Designing a nanobody against a YcfA-like protein

The target was a YcfA-like protein from Bacillota, possibly a single domain of it: MLLGKWDKLIRDILSENKNLRFDDLSKALIKMGYKEYQPKSGGSHYTYRKEKCMPITLPKQQPMNKAYIELVSNAVKQYLETEG

The starting nanobody, numbered sequentially like the target, was: DVQLQASGGGSVQAGGSLRLSCVASQNLSIIKTLGWYRQVPGSQRERVALIYIDVAVYAGSVEGRFTISRDNAKNSIYLQMNNLKPEDSAVYYCRAAHGRAYWGQGTQVTVSS

Predicted starting complex, target first:
Amino acid sequence: MLLGKWDKLIRDILSENKNLRFDDLSKALIKMGYKEYQPKSGGSHYTYRKEKCMPITLPKQQPMNKAYIELVSNAVKQYLETEG
Amino acid sequence: DVQLQASGGGSVQAGGSLRLSCVASQNLSIIKTLGWYRQVPGSQRERVALIYIDVAVYAGSVEGRFTISRDNAKNSIYLQMNNLKPEDSAVYYCRAAHGRAYWGQGTQVTVSS
């Protein structure tokens, strides 16, 4: 099976890989159709919104807290079920 | 188009095991997303297990008891179900996503106390 960058990213997110960075999670959400909203002045959290999905808020931090990785992993599961 | 044939259901006592099989009409090696779902009458079909390429994820209610696997050489998807409980009773459907969703016809699992 030929694996592209997207396939590898999805596998990493589903596995809840501890080394995932903000940029990895952000790219996945955007590709899945979420719109990114910048934090308010002085804030560090980006909000991702998609119709009929709960909003996801991610801080620009490293290491990325496992709870945020889990939120994006759940979004991936929903995406694979509905897109797919 | 992908045609899926599910089998292996049956009646077992609580605590028992069953292995479900699903055979595809097409080469599974090109299909990235496979899953098992279940439905009881009057409810929506729910995800039990999903495998993306080689990464498996499970519903919380079955984690540690069920194992999804794929054998691309045999064009088959499996669900090993251990320590079965009455609440696992349902019709089980395999699913393949390849441009669109394809579903097996279902196999009944009945777990008695």
């Amino acid at each position: 099976m030929l694996l592209g960058k997207w396939d590898k990213l999805i596998r990493d997110i589903l596995s809840e890989n501890k080394n995932l960075r903000f940029d990895d999670l952000s790219k996945a959400l955007i590709k899945m159709g979420y719109k990114e909203y910048q934090p308010k002045s002085g804030g560090s959290h980006y909000t991702y919104r998609k119709e009929k999905c709960m909003p996801i808020t991610l801080p620009k931090q490293q290491p990325m807290n496992k709870a945020y990785i889990e939120l994006v992993s759940n979004a991936v599961k929903q995406y694979l079920e509905t897109e797919g | 188009d992908v045609q899926l044939q599910a089998s292996g259901g049956g009646s077992v006592q609580a605590g028992g095991s069953l292995r479900l099989s699903c055979v595809a009409s097409q080469n599974l090696s090109i299909i990235k997303t496979l899953g098992w779902y279940r439905q009881v009458p009057g409810s929506q079909r729910e995800r039990v297990a999903l495998i993306y390429i080689d990464v498996a994820v499970y519903a919380g209610s079955v984690e540690g008891r069920f194992t999804i696997s794929r054998d691309n050489a045999k064009n088959s998807i499996y669900l090993q179900m251990n320590n079965l409980k009455p609440e696992d009773s349902a019709v089980y459907y395999c699913r393949a996503a390849h441009g669109r969703a394809y579903w097996g016809q279902g196999t009944q699992v009945t777990v008695s106390s």

All the structures and effects described here are predictions from a structural model, and none was verified by measurement.

The first candidate carried p.Ile31Leu and p.Tyr52Glu, and its complex was predicted to be far less stable than that of the starting design, our initial reference. The binder's Tyr52, in CDR2, had hydrogen-bonded to the target's Asp7 and rested against Ile10, Arg11, Leu14 and Leu80, whereas Ile31, in CDR1, only grazed the target's Met1. The candidate could not be placed reliably. A charge in that largely hydrophobic patch was the natural suspect, although the edits were not separated.

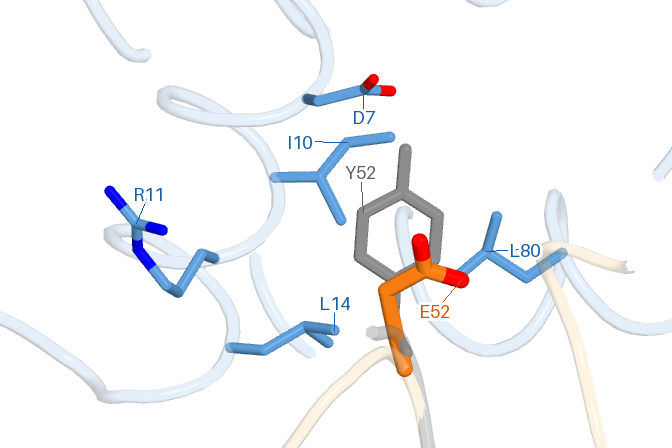
The site of p.Tyr52Glu with the target's Asp7, Ile10, Arg11, Leu14 and Leu80; in close-ups, the old side chain is gray, the new one orange and the target's residues blue. Here and below, any dashes link polar atoms that lie close in one sampled model; a bond that most other predictions lack is treated as absent in the text.

When p.Tyr52Phe was applied to the binder, predicted binding went up. Removing the hydroxyl cost the hydrogen bond, but the ring still lay against the target's Asp7, Ile10, Arg11, Leu14 and Leu80. Perhaps that bond had not repaid the cost of taking a polar group out of water. This candidate became the reference.

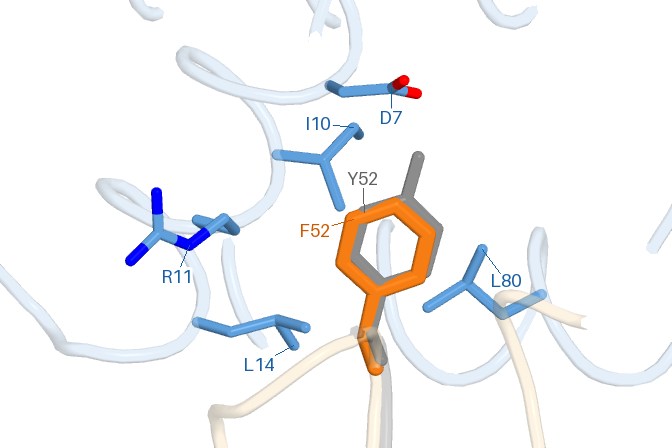
The edit p.Tyr52Phe among the target's Asp7, Ile10, Arg11, Leu14 and Leu80.

The predicted effect of p.Ile31Gly with p.Thr33Ile was weaker binding. The binder's position 31 had no lasting contact either way. Nearby in CDR1, Thr33 had skimmed the target's Leu80 and Gly84, and isoleucine settled against Leu80. That added packing did not explain the loss, though glycine may have loosened the loop.

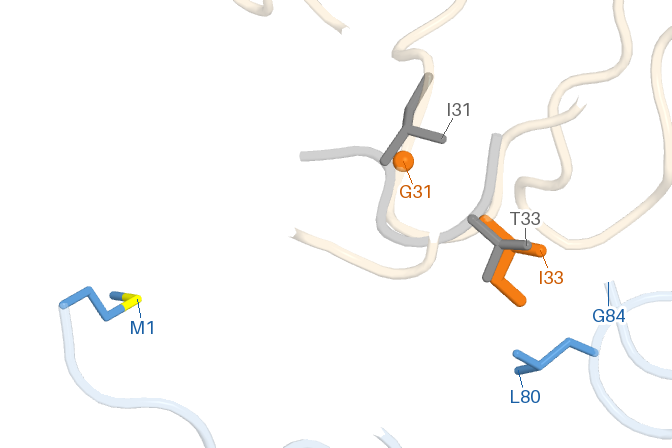
The edits p.Thr33Ile and p.Ile31Gly near the target's Met1, Leu80 and Gly84.

Following p.Lys32Tyr, p.Thr33Val and p.Phe52Tyr, the modelled complex was less stable. In the binder's CDR1, Tyr32 leaned on the target's Met1 and Asp7 but gave up lysine's salt bridge to Asp7, while Val33 met Leu80. Tyr52 recovered its hydrogen bond and lost its packing with the target's Arg11. Since tyrosine had already proved less favorable there, the CDR1 edits could not be judged.

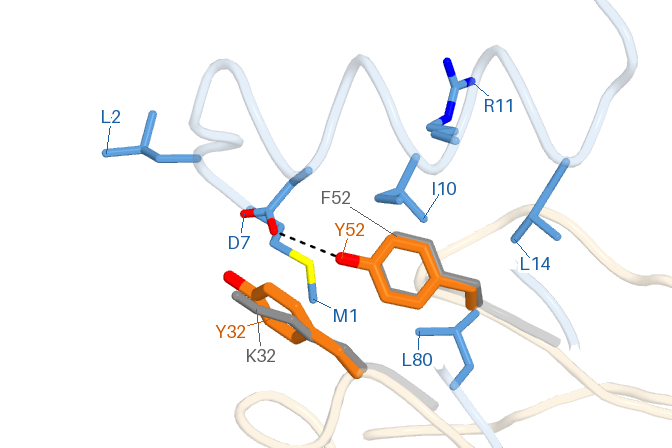
The edits p.Phe52Tyr and p.Lys32Tyr with the target's Met1, Asp7, Ile10, Arg11, Leu14 and Leu80.

With p.Ile30Asp and p.Phe52Tyr applied, computed binding went down. The binder's position 30, in CDR1, stayed clear of the target before and after. Tyr52 again bonded to the target's Asp7 and covered the same patch, so the result fitted a preference for phenylalanine, with the aspartate's share unknown.

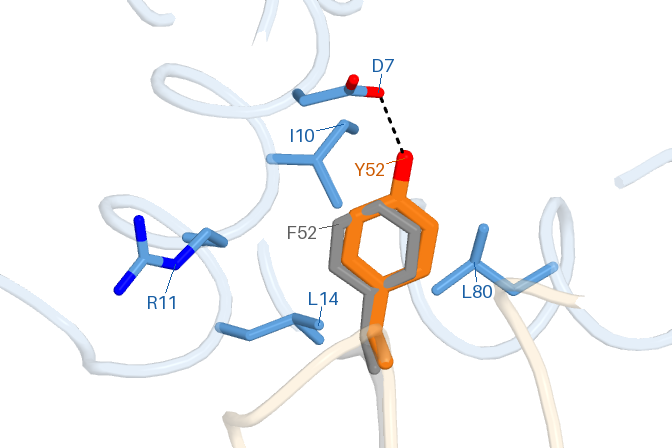
The edit p.Phe52Tyr beside the target's Asp7, Ile10, Arg11, Leu14 and Leu80.

The expected effect of p.Ile30Asp, p.Ile31Tyr and p.Phe52Tyr together was weaker binding. Neither CDR1 position engaged the target, and Tyr52 added its usual bond to Asp7. The binder's Thr33 and Arg95 gained hydrogen bonds to the target's backbone at Gly84 and Leu80, respectively, while its Ala97 left Gly84. Extra hydrogen bonds, then, did not guarantee a better design.

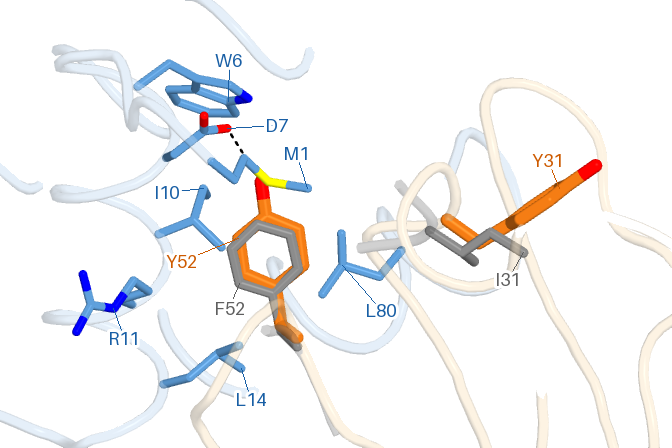
The edits p.Phe52Tyr and p.Ile31Tyr with target residues including Met1, Trp6, Asp7, Arg11 and Leu80.

After p.Lys32Glu, p.Leu50Ile and p.Ala97Phe, the complex was predicted to be much less stable. Glu32 replaced the binder's salt bridge to the target's Asp7 with a glancing approach between like charges. Ile50, in CDR2, still touched the target's Leu80, and Phe97, in CDR3, extended alanine's contact with Gly84 to Glu83. Charge repulsion was plausible, but so was a poor fit of either new hydrophobic side chain.

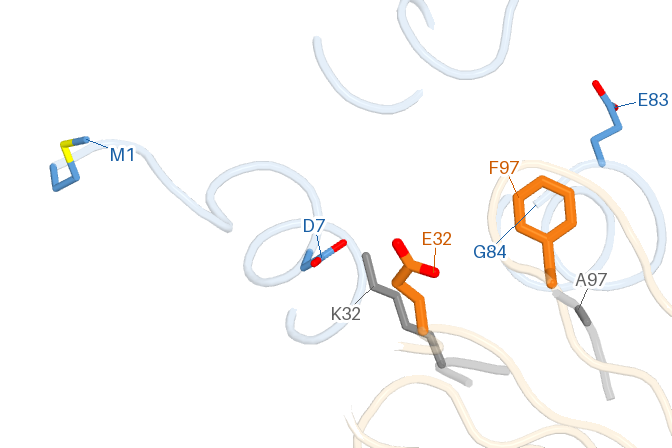
The edits p.Ala97Phe and p.Lys32Glu with the target's Met1, Asp7, Glu83 and Gly84.

Applying p.Arg95Leu and p.Gly99His, both in CDR3, raised predicted binding. The binder's Arg95 had lain against the target's Glu81 and bonded to its backbone, without forming a salt bridge. Leucine kept only the packing, and His99 brushed the target's Thr82 and Glu83, where glycine had made no stable contact. Elsewhere, the binder's Thr33 gained packing with the target's Leu80 and a bond to the Gly84 backbone, and Leu50 reached Lys77. The pair may have seated the binder more snugly, and both edits entered the reference.

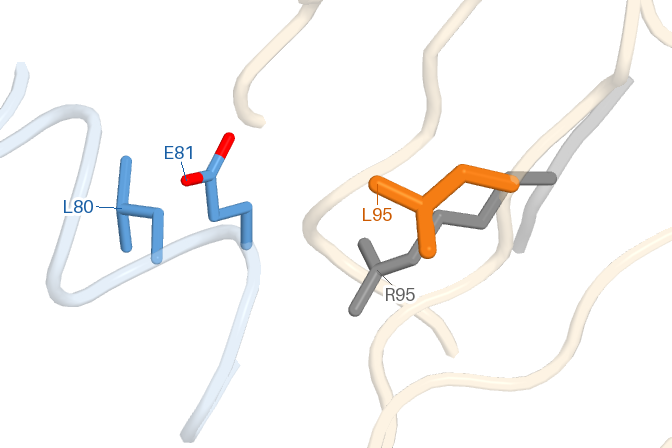
The edit p.Arg95Leu next to the target's Leu80 and Glu81.

The modelled effect of p.Ile31Gln, p.Thr33Ala and p.Ala101Gly was that binding weakened. Lacking a hydroxyl, the binder's Ala33 lost the bond to the target's Gly84 and hardly reached Leu80. Gln31 stayed out of contact, and position 101, in CDR3, remained at the fringe of the target's Glu81 and Thr82. The binder's framework Arg47 also came close to the target's Lys77, a possible source of repulsion.

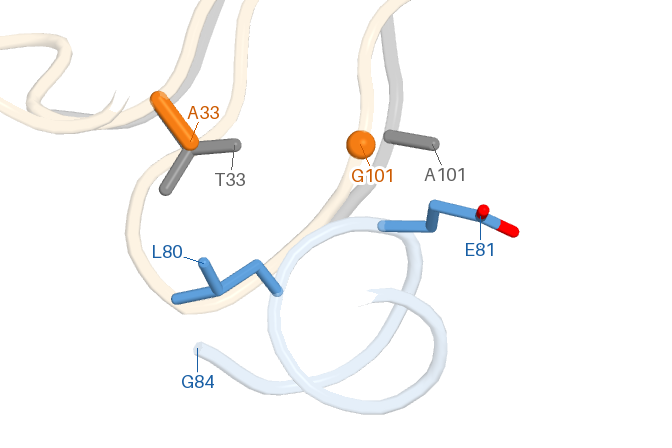
The edits p.Thr33Ala and p.Ala101Gly near the target's Leu80, Glu81 and Gly84.

Following just p.Thr33Ala and p.Ala101Gly, the computed complex was less stable. Ala33 held on to the target's Leu80 but not Gly84, and Gly101 remained peripheral. As in the previous candidate, the binder's Leu50 slipped from the target's Leu80, and its Ala97 from Glu81. The glutamine had therefore not been needed for a loss.

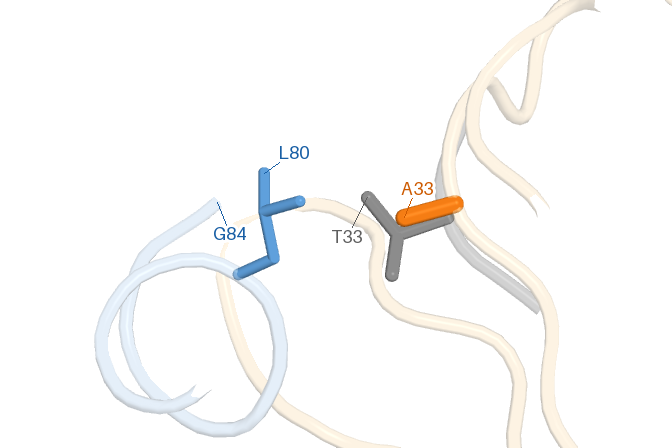
The edit p.Thr33Ala with the target's Leu80 and Gly84.

When p.Thr33Val, p.Leu95Arg and p.His99Gly were applied, predicted binding fell. Arg95 recovered its bond to the backbone of the target's Glu81, but Val33 could not bond to Gly84, and Gly99 exchanged faint contact with Thr82 and Glu83 for faint contact with Gly84. This largely undid the arrangement gained with the CDR3 pair, though the valine clouded the comparison.

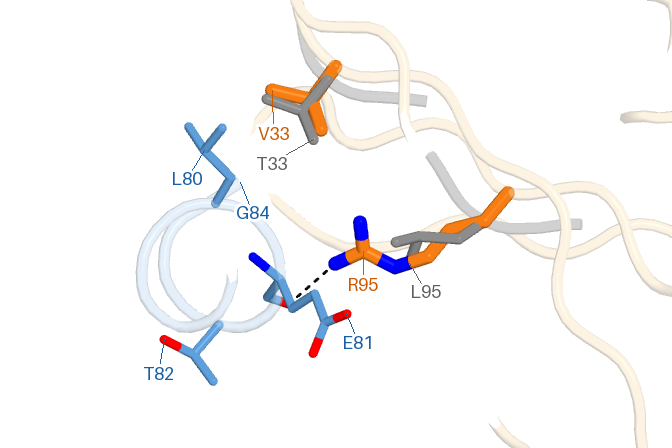
The edits p.Thr33Val and p.Leu95Arg with the target's Leu80, Glu81, Thr82 and Gly84.

The expected effect of p.Lys32Arg, p.Phe52Trp and p.Asp54Ala was weaker binding. The binder's Arg32 preserved the salt bridge to the target's Asp7, and Trp52 covered the same residues as phenylalanine. Ala54, in CDR2, forfeited the salt bridge to the target's Arg11. That loss may have mattered, or the larger ring may have displaced its neighbors, since the binder's Leu50 and Ile53 lost the target's Leu80 and Leu3, respectively.

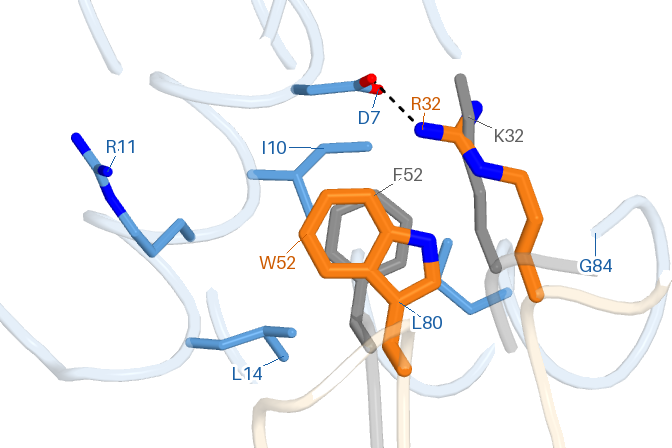
The edits p.Phe52Trp and p.Lys32Arg with the target's Asp7, Ile10, Arg11, Leu14, Leu80 and Gly84.

Following p.Thr33Ala alone, the complex was predicted to be less stable. The bond to the target's Gly84 vanished, contact with Leu80 dwindled, and the binder's Ala97 came away from Glu81. Here the cost belonged to a single edit, although it could have reflected either the missing hydroxyl or the smaller size.

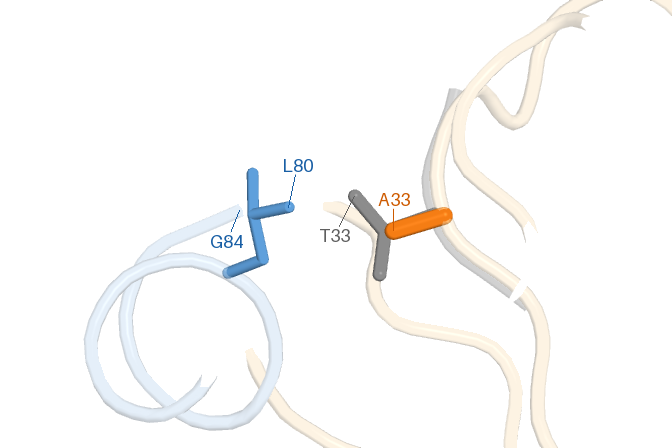
The edit p.Thr33Ala beside the target's Leu80 and Gly84.

With p.Thr33Val alone, modelled binding went down. Valine is nearly the shape of threonine and kept contact with the target's Leu80, but could not bond to Gly84. The binder's Leu50, Val57 and Ala97 also lost contacts. Taken with the alanine result, this suggested that the hydroxyl was what helped in this reference.

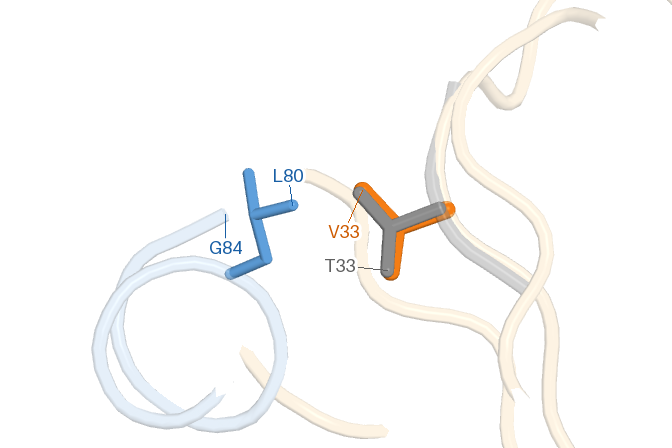
The edit p.Thr33Val beside the target's Leu80 and Gly84.

The predicted effect of p.Phe52Asp with p.Ala97Lys was far weaker binding. Phe52 had filled the patch around the target's Ile10, Leu14 and Leu80, and Ala97 had touched Glu81. The model found no dependable placement afterward. As with glutamate, an acid at binder position 52 probably suited that patch badly, but the lysine could have contributed.

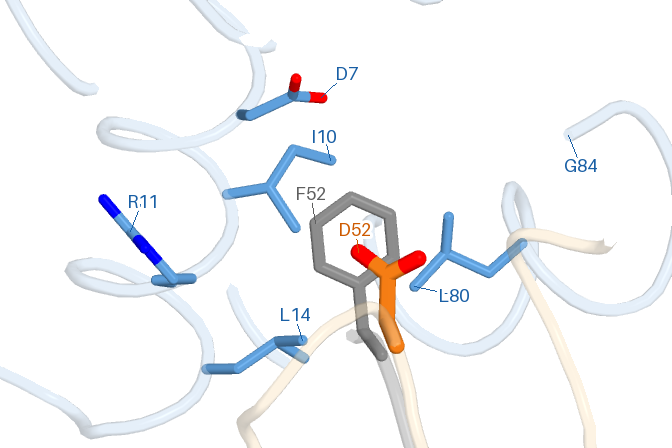
The site of p.Phe52Asp with the target's Asp7, Ile10, Arg11, Leu14, Leu80 and Gly84.

Following p.Ile31Gln, p.Lys32Tyr and p.Thr33Ala, the predicted complex was more stable. Gln31 came within grazing distance of the target's Asp7, Tyr32 abandoned the salt bridge and made no lasting contact, and Ala33 kept only Leu80. The gains lay elsewhere: the binder's Ile30 met the target's Leu3, Val55 met Ser15, and His98 bonded to the Gly84 backbone, although Phe52 lost Leu14. CDR1 may have resettled, with His98 taking over threonine's role. Each edit had appeared in a losing candidate, so the credit went to the combination, which became the reference.

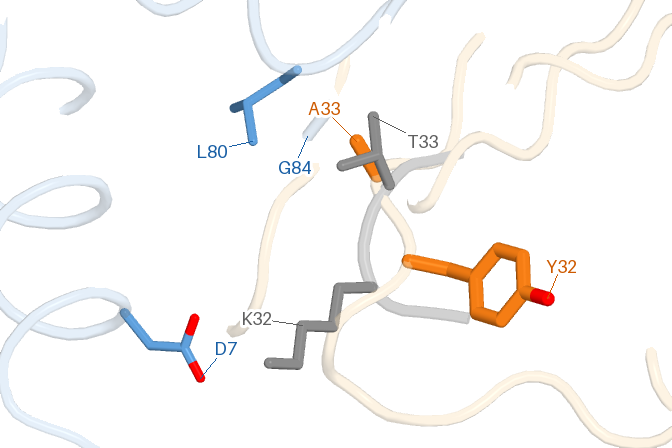
The edits p.Thr33Ala and p.Lys32Tyr with the target's Asp7, Leu80 and Gly84.

When p.Leu95Arg was applied by itself, computed binding dropped. Arginine again touched the target's Glu81 and bonded to its backbone, but the binder's Leu50 lost the target's Lys77, and Ala97 lost Glu81. This isolated a preference for leucine, perhaps because the longer, charged side chain disturbed the surrounding packing.

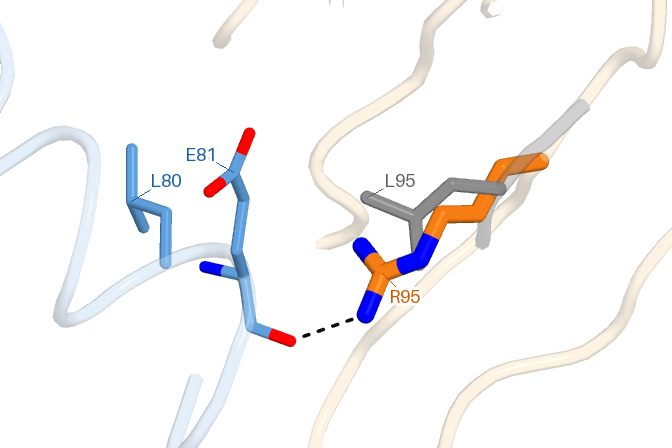
The edit p.Leu95Arg with the target's Leu80 and Glu81.

The expected effect of p.Leu50Met and p.Asp54Tyr was much weaker binding. Leu50 had nestled against the target's Lys77 and Leu80, and Asp54 had paired with Arg11. Neither replacement kept hold of the target. CDR2 thus lost a hydrophobic and an electrostatic anchor together, and I could not say which mattered more.

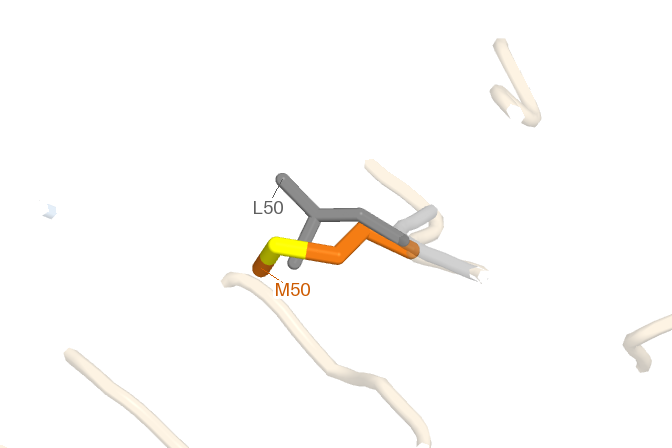
The edit p.Leu50Met, with the old binder laid onto the new pose and no target residue near enough to draw.

After p.Leu50Lys and p.Ile53Val, the complex was predicted to be far less stable. The binder's Ile53, in CDR2, had touched the target's Leu3, Asp7 and Arg11, and valine offered less reach. Lysine brought a positive charge to a position that had faced the target's Lys77 and Leu80. Either could have hurt, but the placement was too uncertain to show new contacts.

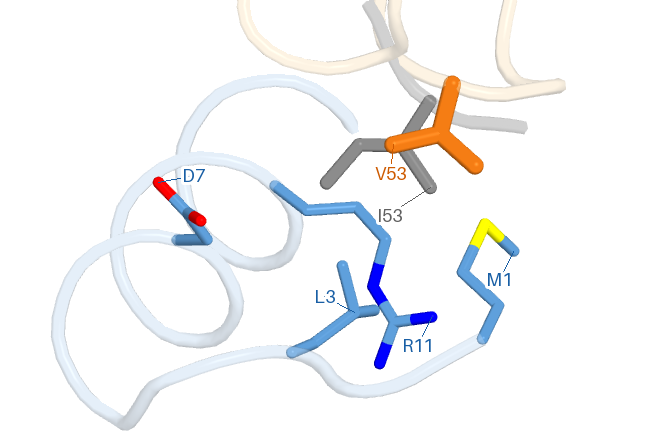
The edit p.Ile53Val, laid onto the reference's pose, with the target's Met1, Leu3, Asp7 and Arg11.

The best design overall carried p.Ile31Gln, p.Lys32Tyr, p.Thr33Ala, p.Tyr52Phe, p.Arg95Leu and p.Gly99His. It was predicted to bind far better than the start, with a confidently modelled interface, and its sequence was: DVQLQASGGGSVQAGGSLRLSCVASQNLSIQYALGWYRQVPGSQRERVALIFIDVAVYAGSVEGRFTISRDNAKNSIYLQMNNLKPEDSAVYYCLAAHHRAYWGQGTQVTVSS

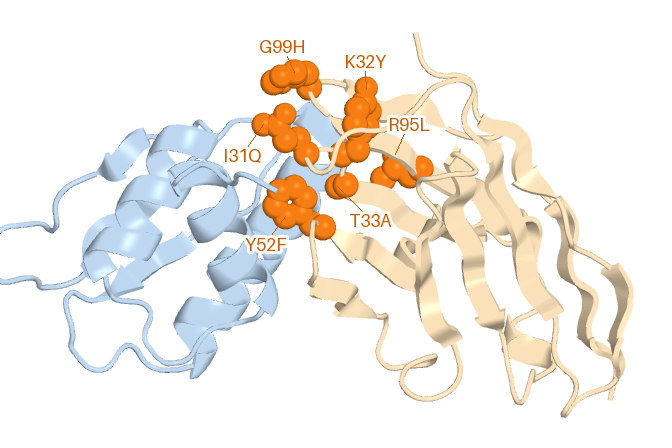
The whole final complex, with the target pale blue, the binder pale orange and the side chains that differ from the start as orange spheres.

So what did this target want? At its helical patch around Ile10, Arg11 and Leu80, the predictions favored phenylalanine at binder position 52 over tyrosine. Around that ring, the best design kept the hydrophobic Leu50, Ile53, Val55 and Val57, with Asp54 opposite the target's Arg11, though none of these was tested alone.

At the target's Glu81, the predictions favored leucine over arginine at binder position 95, alongside the unchanged framework Tyr37 and Arg47, which supplied a hydrogen bond and a salt bridge. The backbone of the target's Gly84 appeared to reward a hydrogen-bond partner, first the binder's Thr33 and later His98, while His99 ended up bonded to the target's Glu83 backbone to backbone.

The predictions argued against candidates that put a charge at binder position 50 or 52, set an acid opposite the target's Asp7, or removed Asp54, although each such edit came with others. They favored keeping Gln31, Tyr32 and Ala33 as a set, and generally preferred well-fitted packing to an extra hydrogen bond.